Engineer: What is the target, and where does the binder sit on it?

Analyst: It is a DUF7662 domain-containing protein from Caulobacteraceae, possibly just one domain of it. The site spans short helical stretches and neighbouring loops. Every structure and binding effect here is computed, and none is measured.

Engineer: The target sequence is: MGKYDPLRDYLRRQQAGEFELTFAEIERKLGALLPNSANRPQWWTNVTDPSGSNVQREAWRAAGFEAFLVAGRDRVRFRRVQ

The starting binder, an antibody Fv, is: VH: QVQLKESGPGLVAPSQSLSITCTVSGFSLTDYRVNWVRQPPGKGLEWLGMISAIEIKLYNSALKSRLSISKDNSKSQVFLKMNSLHTDDTARYYCARIQMMSLLYWGQGTTLTVSS VL: DIQMTQSPASLSASVGETVTITCRASGNIDGQLAWYQQKQGKSPQLLVYYADKLLDGVPSRFSGSGSGTQYSLKINSLQPEDFGSYYCQHNYNYPYTFGGGTKLEIK

In silico complex, binder last:
């Protein structure tokens, strides 16, 4: 099971088209810390990372969502793409 | 509004144990990480460890065998325990809250003196 | 563990001068660096996060820069309230180690 699979599965169960999770709520779902780079907006964008790592972005994209860091609040907005 | 306050014994004999309490207000320990930092007199800052919102705990590698961090979310308290004290552990001890992966809010610190 | 080497250890300057404090990381920290100011007898205070983002309320005469392993804090037009100690800290991965500090004394 991948590190971000619990987040993907949570998002797949959501009926709302837009909502927010705090970093703590996300970490609670993962059972693990977010990496330090998660405080950068780029880490949450739907743009492919040139370094070749996309596992976190694949989790919410596979659930049909895009993600945006809410500046200064340690929280993330998820919006359904459809 | 966000506040952290350390309280501890002040003076402790060598070989004994330290227990310092960080009492927080203005935020929930279920939402934020808390770090411990110490500063020996006239010297620099030393990171000791942290406890996360989900109780993941990480420690300074050199001190790991002697350190324990815990918390009580309902009392808004974080605890630092250190065993087998020696005089080099004399320092001001701070707790601090992470935001933006940086130590944004600091307590005033509490001084520990380890002396016979 | 990533170690931070901070220089100079101490520095004297006059009001109105510009000073630069540097930190070097033993490995790439990808801009994940904070700067703190500590006045004597007080707790550290965050000035800069992400190497170059100024915390709201910090005077614009402070600026951070750097990438990879090399980082700097610059203070333009020093004021009397700027003297004290300055520390860098990386937050790339745990443990979040500090630099050794710089004591800034105003003539």
């Amino acid at each position: 099971m991948g590190k971000y699979d619990p987040l993907r599965d949570y998002l797949r169960r959501q009926q709302a088209g837009e909502f927010e999770l705090t970093f703590a709520e996300i970490e609670r779902k993962l059972g693990a810390l977010l990496p330090n780079s998660a405080n950068r907006p780029q880490w949450w964008t739907n743009v492919t990372d040139p370094s070749g790592s996309n596992v976190q972005r694949e989790a919410w994209r596979a659930a049909g969502f895009e993600a945006f860091l809410v500046a200064g609040r340690d929280r993330v907005r998820f919006r359904r793409v459809q | 509004q966000v506040q952290l306050k350390e309280s501890g014994p002040g003076l402790v004999a060598p070989s004994q144990s330290l227990s310092i309490t960080c009492t927080v207000s203005g935020f929930s320990l279920t939402d934020y990480r808390v770090n411990w930092v110490r500063q020996p007199p006239g010297k620099g800052l030393e990171w000791l460890g942290m406890i996360s919102a989900i109780e993941i705990k990480l420690y300074n590698s050199a001190l790991k065998s002697r350190l324990s961090i815990s918390k009580d979310n309902s009392k808004s308290q974080v605890f630092l325990k250190m065993n087998s004290l020696h005089t080099d552990d004399t320092a001001r001890y701070y707790c601090a809250r992470i935001q933006m992966m940086s130590l944004l809010y600091w307590g005033q610190g509490t001084t520990l003196t380890v002396s016979s | 563990d990533i170690q931070m080497t901070q220089s100079p250890a101490s520095l004297s300057a006059s009001v109105g001068e510009t000073v630069t404090i540097t930190c070097r990381a033993s490995g790439n920290i990808d801009g994940q660096l904070a700067w703190y100011q500590q006045k004597q007898g007080k707790s550290p205070q965050l000035l800069v996060y992400y190497a170059d983002k100024l915390l709201d309320g910090v005077p614009s005469r402070f600026s951070g820069s750097g990438s990879g392993t090399q980082y700097s804090l610059k203070i333009n037009s020093l004021q009397p309230e700027d003297f004290g100690s300055y520390y860098c800290q990386h937050n790339y991965n745990y443990p979040y180690t500090f630099g050794g500090g710089t004591k800034l004394e105003i003539k």

H: and L: mark its heavy and light chains, each numbered sequentially, and unprefixed residues are the target's. L:Gln32 in CDR-L1 rests against Asn36. Judge the L:Q32E mutant: does predicted binding drop?

Analyst: Yes, it drops. The mutant cannot be placed reliably, so its contacts are unknown. A charge may be unwelcome beside Asn36, but that is a guess.

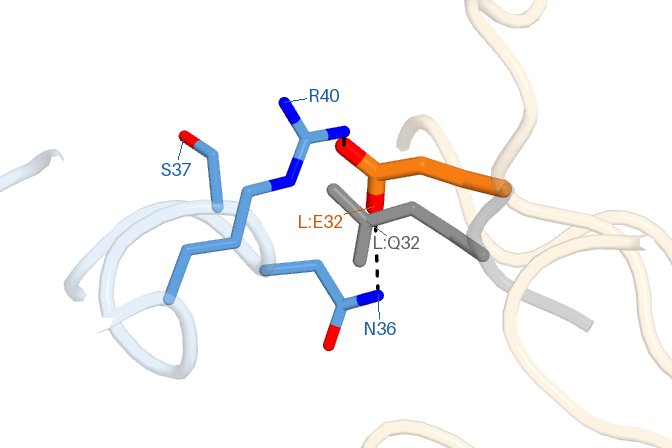
L:Q32E near Asn36, Ser37 and Arg40, with the old side chain gray, the new one orange and target residues blue. The close-ups each come from a single predicted structure, whose polar contacts are dashed; the text follows the consensus of the predictions, so the two can differ.

Engineer: H:Ile54 in CDR-H2 lies against Glu27, Arg28, Gly31 and Ala32. Would H:I54V leave binding unaffected?

Analyst: No, predicted binding falls, again without a trustworthy pose. Valine is one carbon shorter and may fill that patch less well.

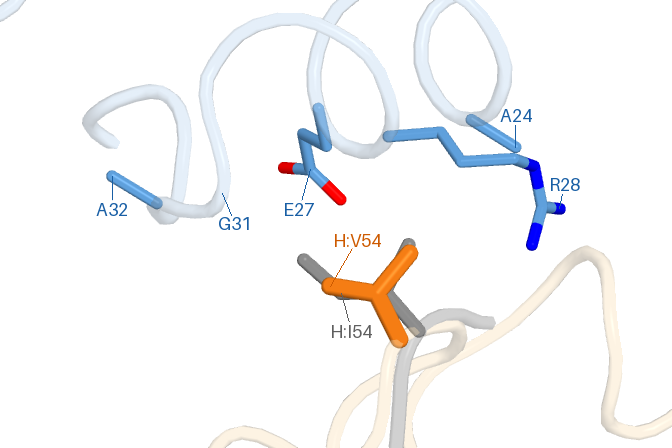
H:I54V near Ala24, Glu27, Arg28, Gly31 and Ala32.

Engineer: L:Gly31 in CDR-L1 grazes Arg40. How does L:G31Q alter the interaction?

Analyst: The predicted interaction is essentially unaltered. Glutamine finds no lasting partner, so the added side chain seems tolerated but unused.

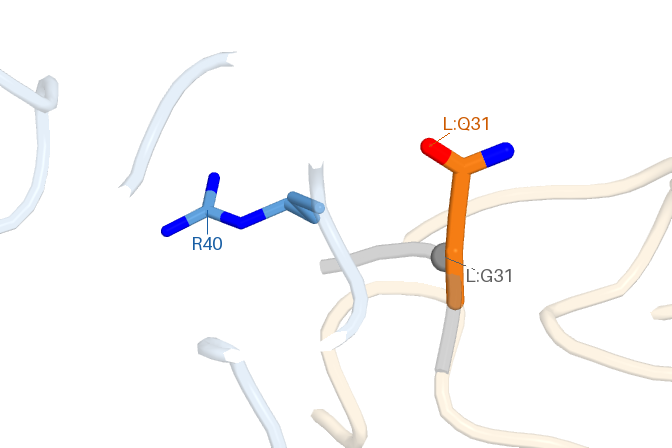
L:G31Q near Arg40.

Engineer: H:Ile56 in CDR-H2 covers Ala32 and Leu33. Does binding drop with H:I56V?

Analyst: Yes, in the prediction. Valine keeps Leu33 but loses Ala32, and H:Gln99 loses its hydrogen bond to the Gly72 backbone. Either loss could contribute, and the starting design remains the reference.

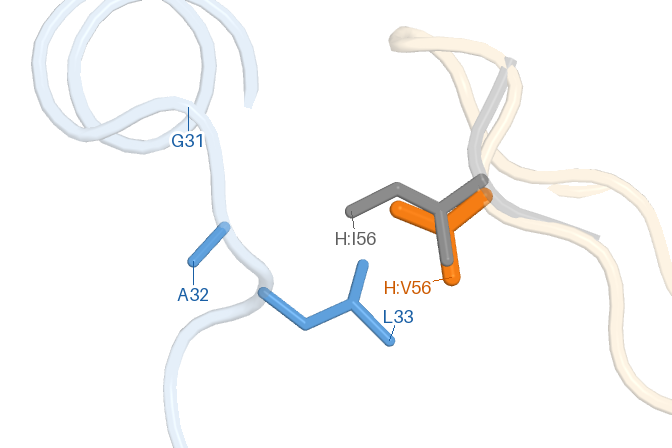
H:I56V near Gly31, Ala32 and Leu33.

Engineer: Nearby, H:Leu58 just brushes Leu33. Is it true that H:L58F would make no difference?

Analyst: Yes, essentially none is predicted. Phenylalanine also only skims Leu33, so the larger ring apparently adds no useful packing.

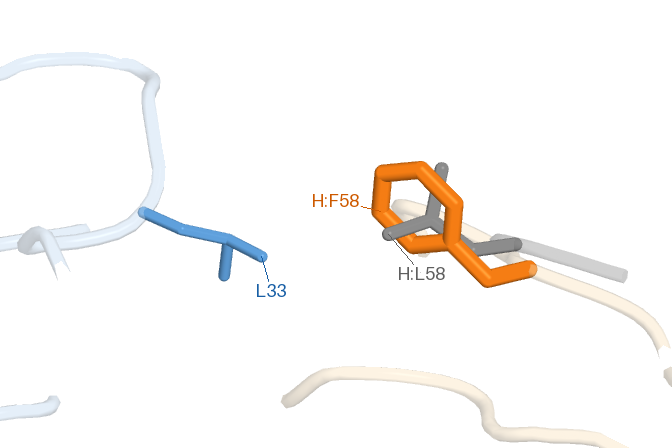
H:L58F near Leu33.

Engineer: L:Tyr92 in CDR-L3 hydrogen-bonds to Asn36 through its backbone. State what L:Y92R does to the interaction.

Analyst: It leaves the modelled strength about the same. Arginine makes only glancing contact with Asn36, and L:Gln32 stops resting on that residue. Those contacts appear dispensable here.

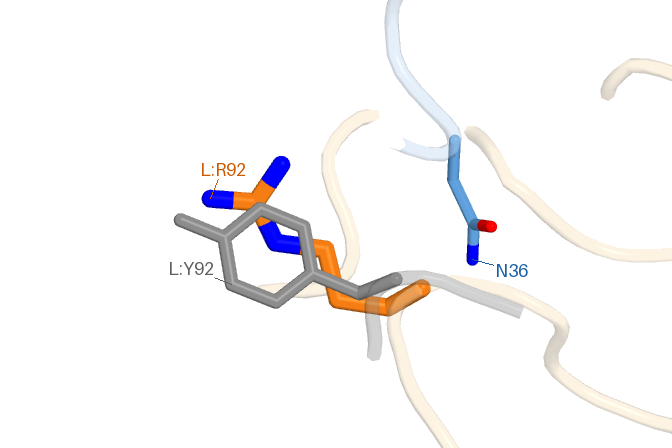
L:Y92R near Asn36.

Engineer: The backbone of L:Asp30 in CDR-L1 hydrogen-bonds to Arg40. Judge L:D30I: does binding weaken?

Analyst: Yes, it is predicted to. The backbone bond survives, but the one from H:Gln99 to Gly72 disappears. Replacing a negative charge near Arg40 with a hydrophobic group may also cost some attraction.

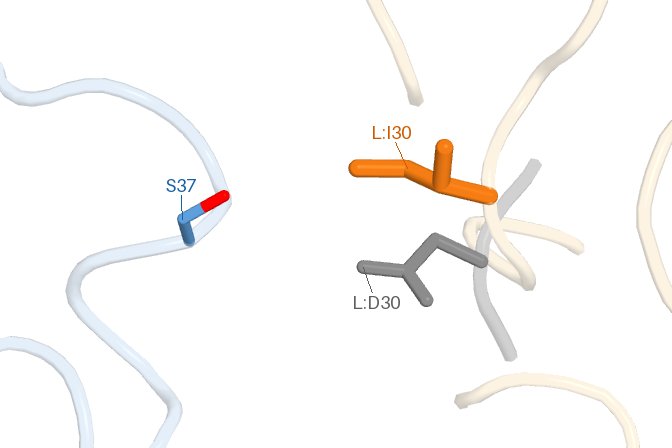
L:D30I near Ser37.

Engineer: H:Ser102 in CDR-H3 has no stable contact with the target. Would binding be unaffected by H:S102T?

Analyst: No, it is expected to rise, and this mutant becomes the reference. Threonine has no stable contact either, so the interface doesn't explain the gain. Its branched side chain might steady the loop.

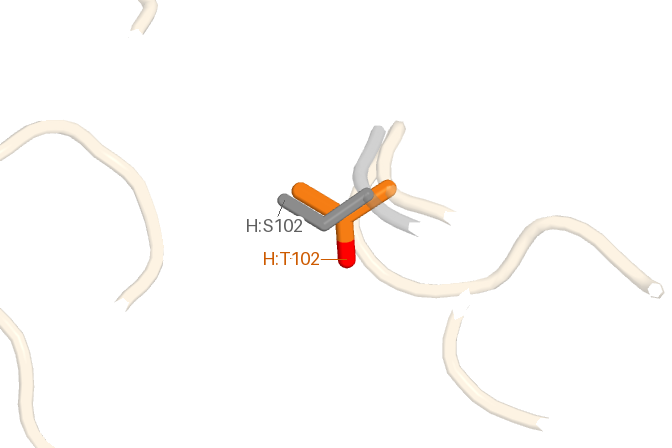
H:S102T, with no target residue close enough to be drawn.

Engineer: L:Tyr49, in the framework, lightly touches Asn39. How does L:Y49W change the interaction?

Analyst: Predicted binding stays level, so the mutation is not kept. Tryptophan touches Asn39 just as lightly. L:Asp30 gains a salt bridge with Arg40 and L:Gln32 a hydrogen bond to Asn39, so extra contacts need not mean a better design.

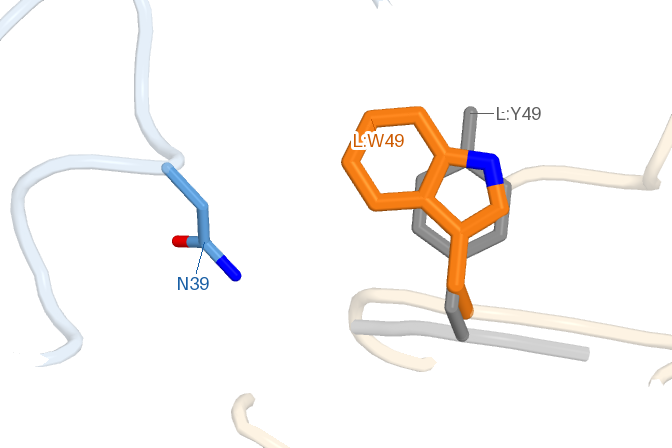
L:Y49W near Asn39.

Engineer: Back to H:Leu58, at the edge of Leu33. Does binding drop with H:L58E?

Analyst: No, it climbs in the prediction, and the mutation joins H:S102T in the reference. Glutamate has no lasting target contact. L:Gln32 trades packing on Asn36 for a hydrogen bond to Asn39, while H:Arg33 leaves Leu33 and L:Tyr50 loses a hydrogen bond to Arg40. These shifts don't clearly explain the gain. Since phenylalanine added nothing, this peripheral position may simply suit a polar residue.

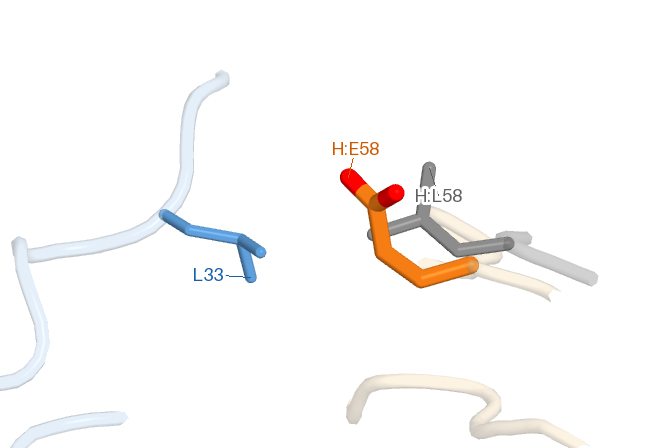
H:L58E near Leu33.

Engineer: H:Ile98 in CDR-H3 makes marginal contact with Asp74. Is it true that H:I98T would leave binding as it is?

Analyst: No, computed binding rises, and this mutation is carried forward too. Threonine's contact with Asp74 is equally marginal. L:Tyr50 regains its hydrogen bond to Arg40, while H:Arg33 loses one to the Leu34 backbone. The benefit is probably indirect, perhaps through how the loop settles.

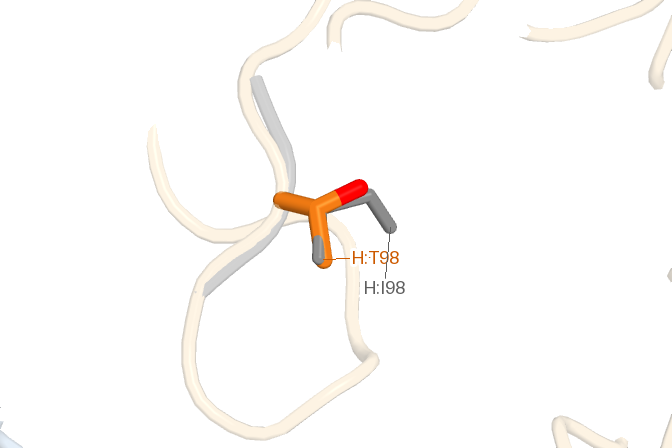
H:I98T, with no target residue close enough to be drawn.

Engineer: H:Ser52 in CDR-H2 grazes Leu33. State how H:S52V alters the interaction.

Analyst: The predicted interaction is greatly diminished, even though valine now presses against Leu33. A branched side chain may crowd this spot, or the loop may need serine's hydroxyl.

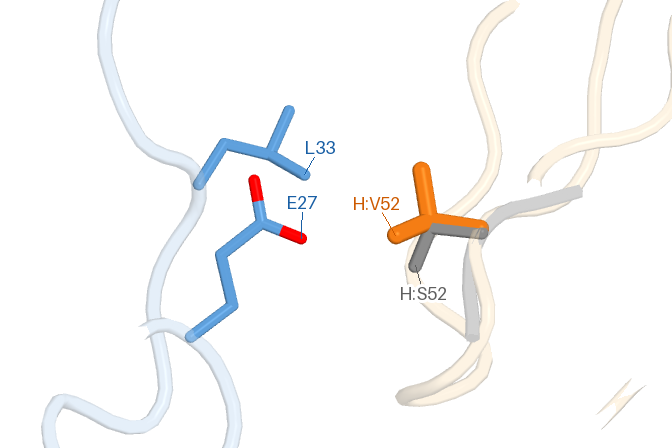
H:S52V near Glu27 and Leu33.

Engineer: In the reference, H:Arg33 of CDR-H1 forms a salt bridge with Glu27 and leans on Leu33. Judge H:R33G: does binding drop?

Analyst: Yes, the modelled binding drops. Glycine keeps neither contact, and H:Ile54 slips off Gly31. Arginine probably serves twice, pairing its charged tip with the acid and laying its long stem against the leucine.

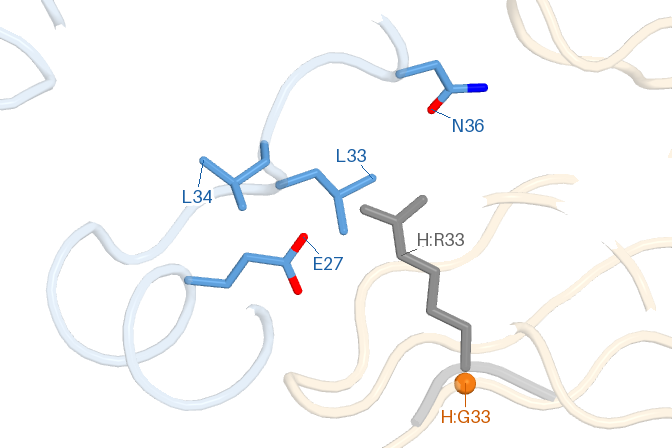
H:R33G near Glu27, Leu33, Leu34 and Asn36.

Engineer: L:Tyr50 in CDR-L2 lies along Arg40 and hydrogen-bonds to it. Would L:Y50R leave binding unaffected?

Analyst: Yes, essentially, as predicted. Arginine gives up the hydrogen bond but lies against both Asn39 and Arg40, and H:Arg33 recovers its bond to the Leu34 backbone. These changes may offset one another. The reference keeps tyrosine.

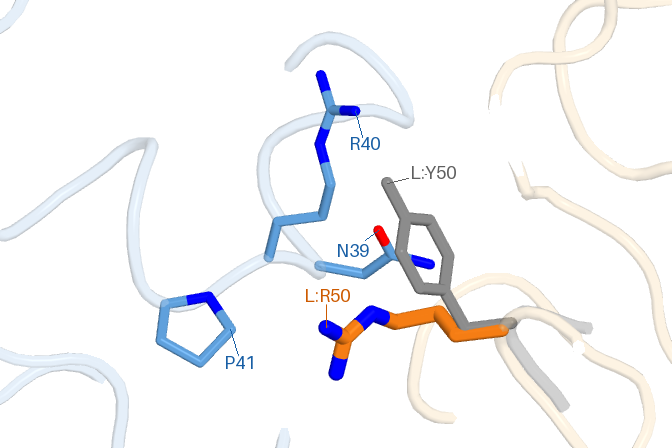
L:Y50R near Asn39, Arg40 and Pro41.

Engineer: H:Met101 in CDR-H3 nestles against Phe23, Asn36 and Asn39. What does H:M101Y do to the interaction?

Analyst: It is predicted to diminish it. Tyrosine keeps those partners and adds a hydrogen bond to the Pro35 backbone, but L:Tyr50 loses its bond to Arg40. A rigid ring may fit less comfortably than flexible methionine.

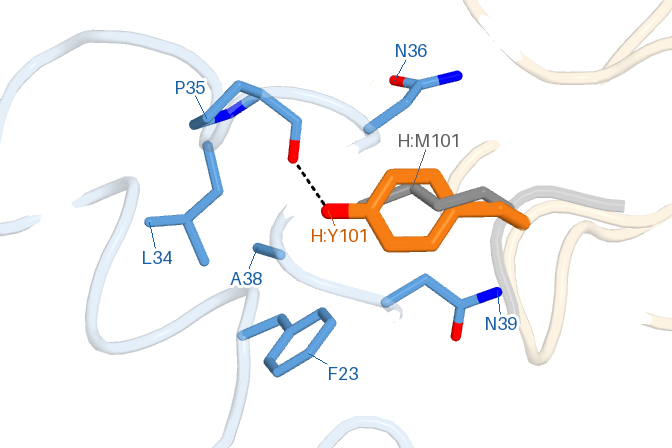
H:M101Y near Phe23, Leu34, Pro35, Asn36, Ala38 and Asn39.

Engineer: H:Ile56 still covers Ala32 and Leu33. Does binding drop with H:I56T?

Analyst: No, it holds steady in the prediction, and isoleucine stays. Like valine, threonine keeps only Leu33, so losing Ala32 is not always costly. Here H:Asp31 gains a salt bridge with Arg28, and H:Ile54 exchanges Gly31 for Leu33, which may compensate. The valine mutant had a different reference, so the comparison is imperfect.

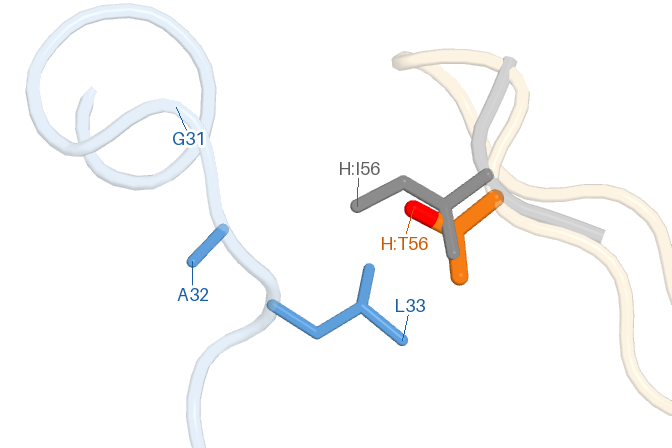
H:I56T near Gly31, Ala32 and Leu33.

Engineer: L:Lys53 in CDR-L2 has no regular partner on the target. Is it true that L:K53W would leave binding unchanged?

Analyst: Yes, little change is predicted. Tryptophan finds no partner either, so its bulk seems to go unused.

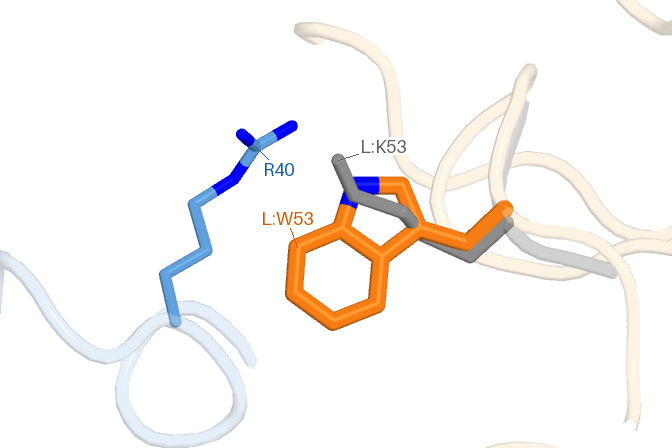
L:K53W near Arg40.

Engineer: And how does L:K53E, reversing the charge of that same unengaged lysine, alter the interaction?

Analyst: It leaves predicted binding much the same. Glutamate forms no lasting contact, even with Arg40 nearby. The position appears indifferent to both size and charge, and the reference keeps lysine.

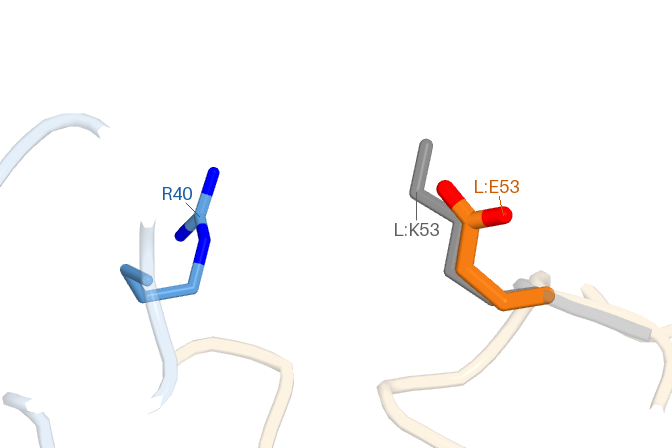
L:K53E near Arg40.

Engineer: Which design is best overall?

Analyst: The one carrying H:L58E+H:I98T+H:S102T. Its predicted binding is far better than the starting design's, and its interface is modelled with confidence.

Its sequence is: VH: QVQLKESGPGLVAPSQSLSITCTVSGFSLTDYRVNWVRQPPGKGLEWLGMISAIEIKEYNSALKSRLSISKDNSKSQVFLKMNSLHTDDTARYYCARTQMMTLLYWGQGTTLTVSS VL: DIQMTQSPASLSASVGETVTITCRASGNIDGQLAWYQQKQGKSPQLLVYYADKLLDGVPSRFSGSGSGTQYSLKINSLQPEDFGSYYCQHNYNYPYTFGGGTKLEIK

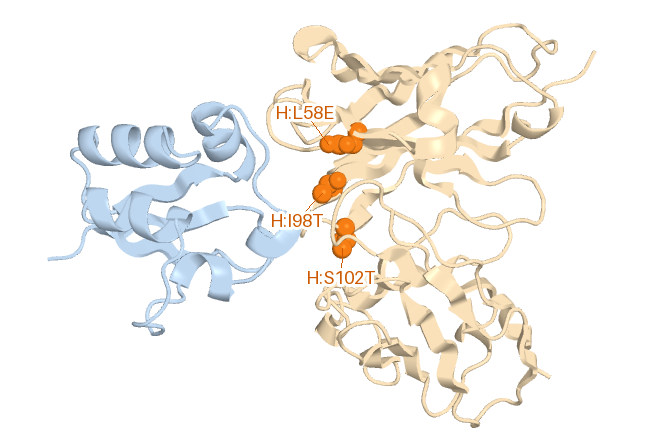
The whole final complex, with the target pale blue, the binder pale orange and side chains that differ from the start as orange spheres.

Engineer: So what does this target want from a binder?

Analyst: Around Glu27 to Leu33, the predictions favor a positive charge and well-fitted hydrophobic side chains. H:Arg33 pairs with Glu27, H:Ile54 covers the patch from Glu27 to Ala32, and H:Ile56 covers Ala32 and Leu33, though threonine is tolerated there. Against Phe23, Asn36 and Asn39, they favor flexible H:Met101.

Hydrogen bonds carry much of the rest. The backbone of H:Thr30 reaches Arg28, that of H:Met100 reaches Asn39 and Asp74, and that of L:Asn91 reaches Asn36. H:Gln99 bonds to the Gly72 backbone, L:Gln32 to Asn39, L:Tyr96 to Asn36 and L:Tyr50 to Arg40, although arginine also serves at L:50.

The predicted gains come from polar residues with little direct contact: glutamate at H:58 and threonine at H:98 and H:102. Above all, the predictions favor keeping serine over valine at H:52. They also argue against removing H:Arg33, putting valine at H:56, tyrosine at H:101 or isoleucine at L:30 and, with less structural certainty, shortening H:Ile54 or putting an acid at L:32.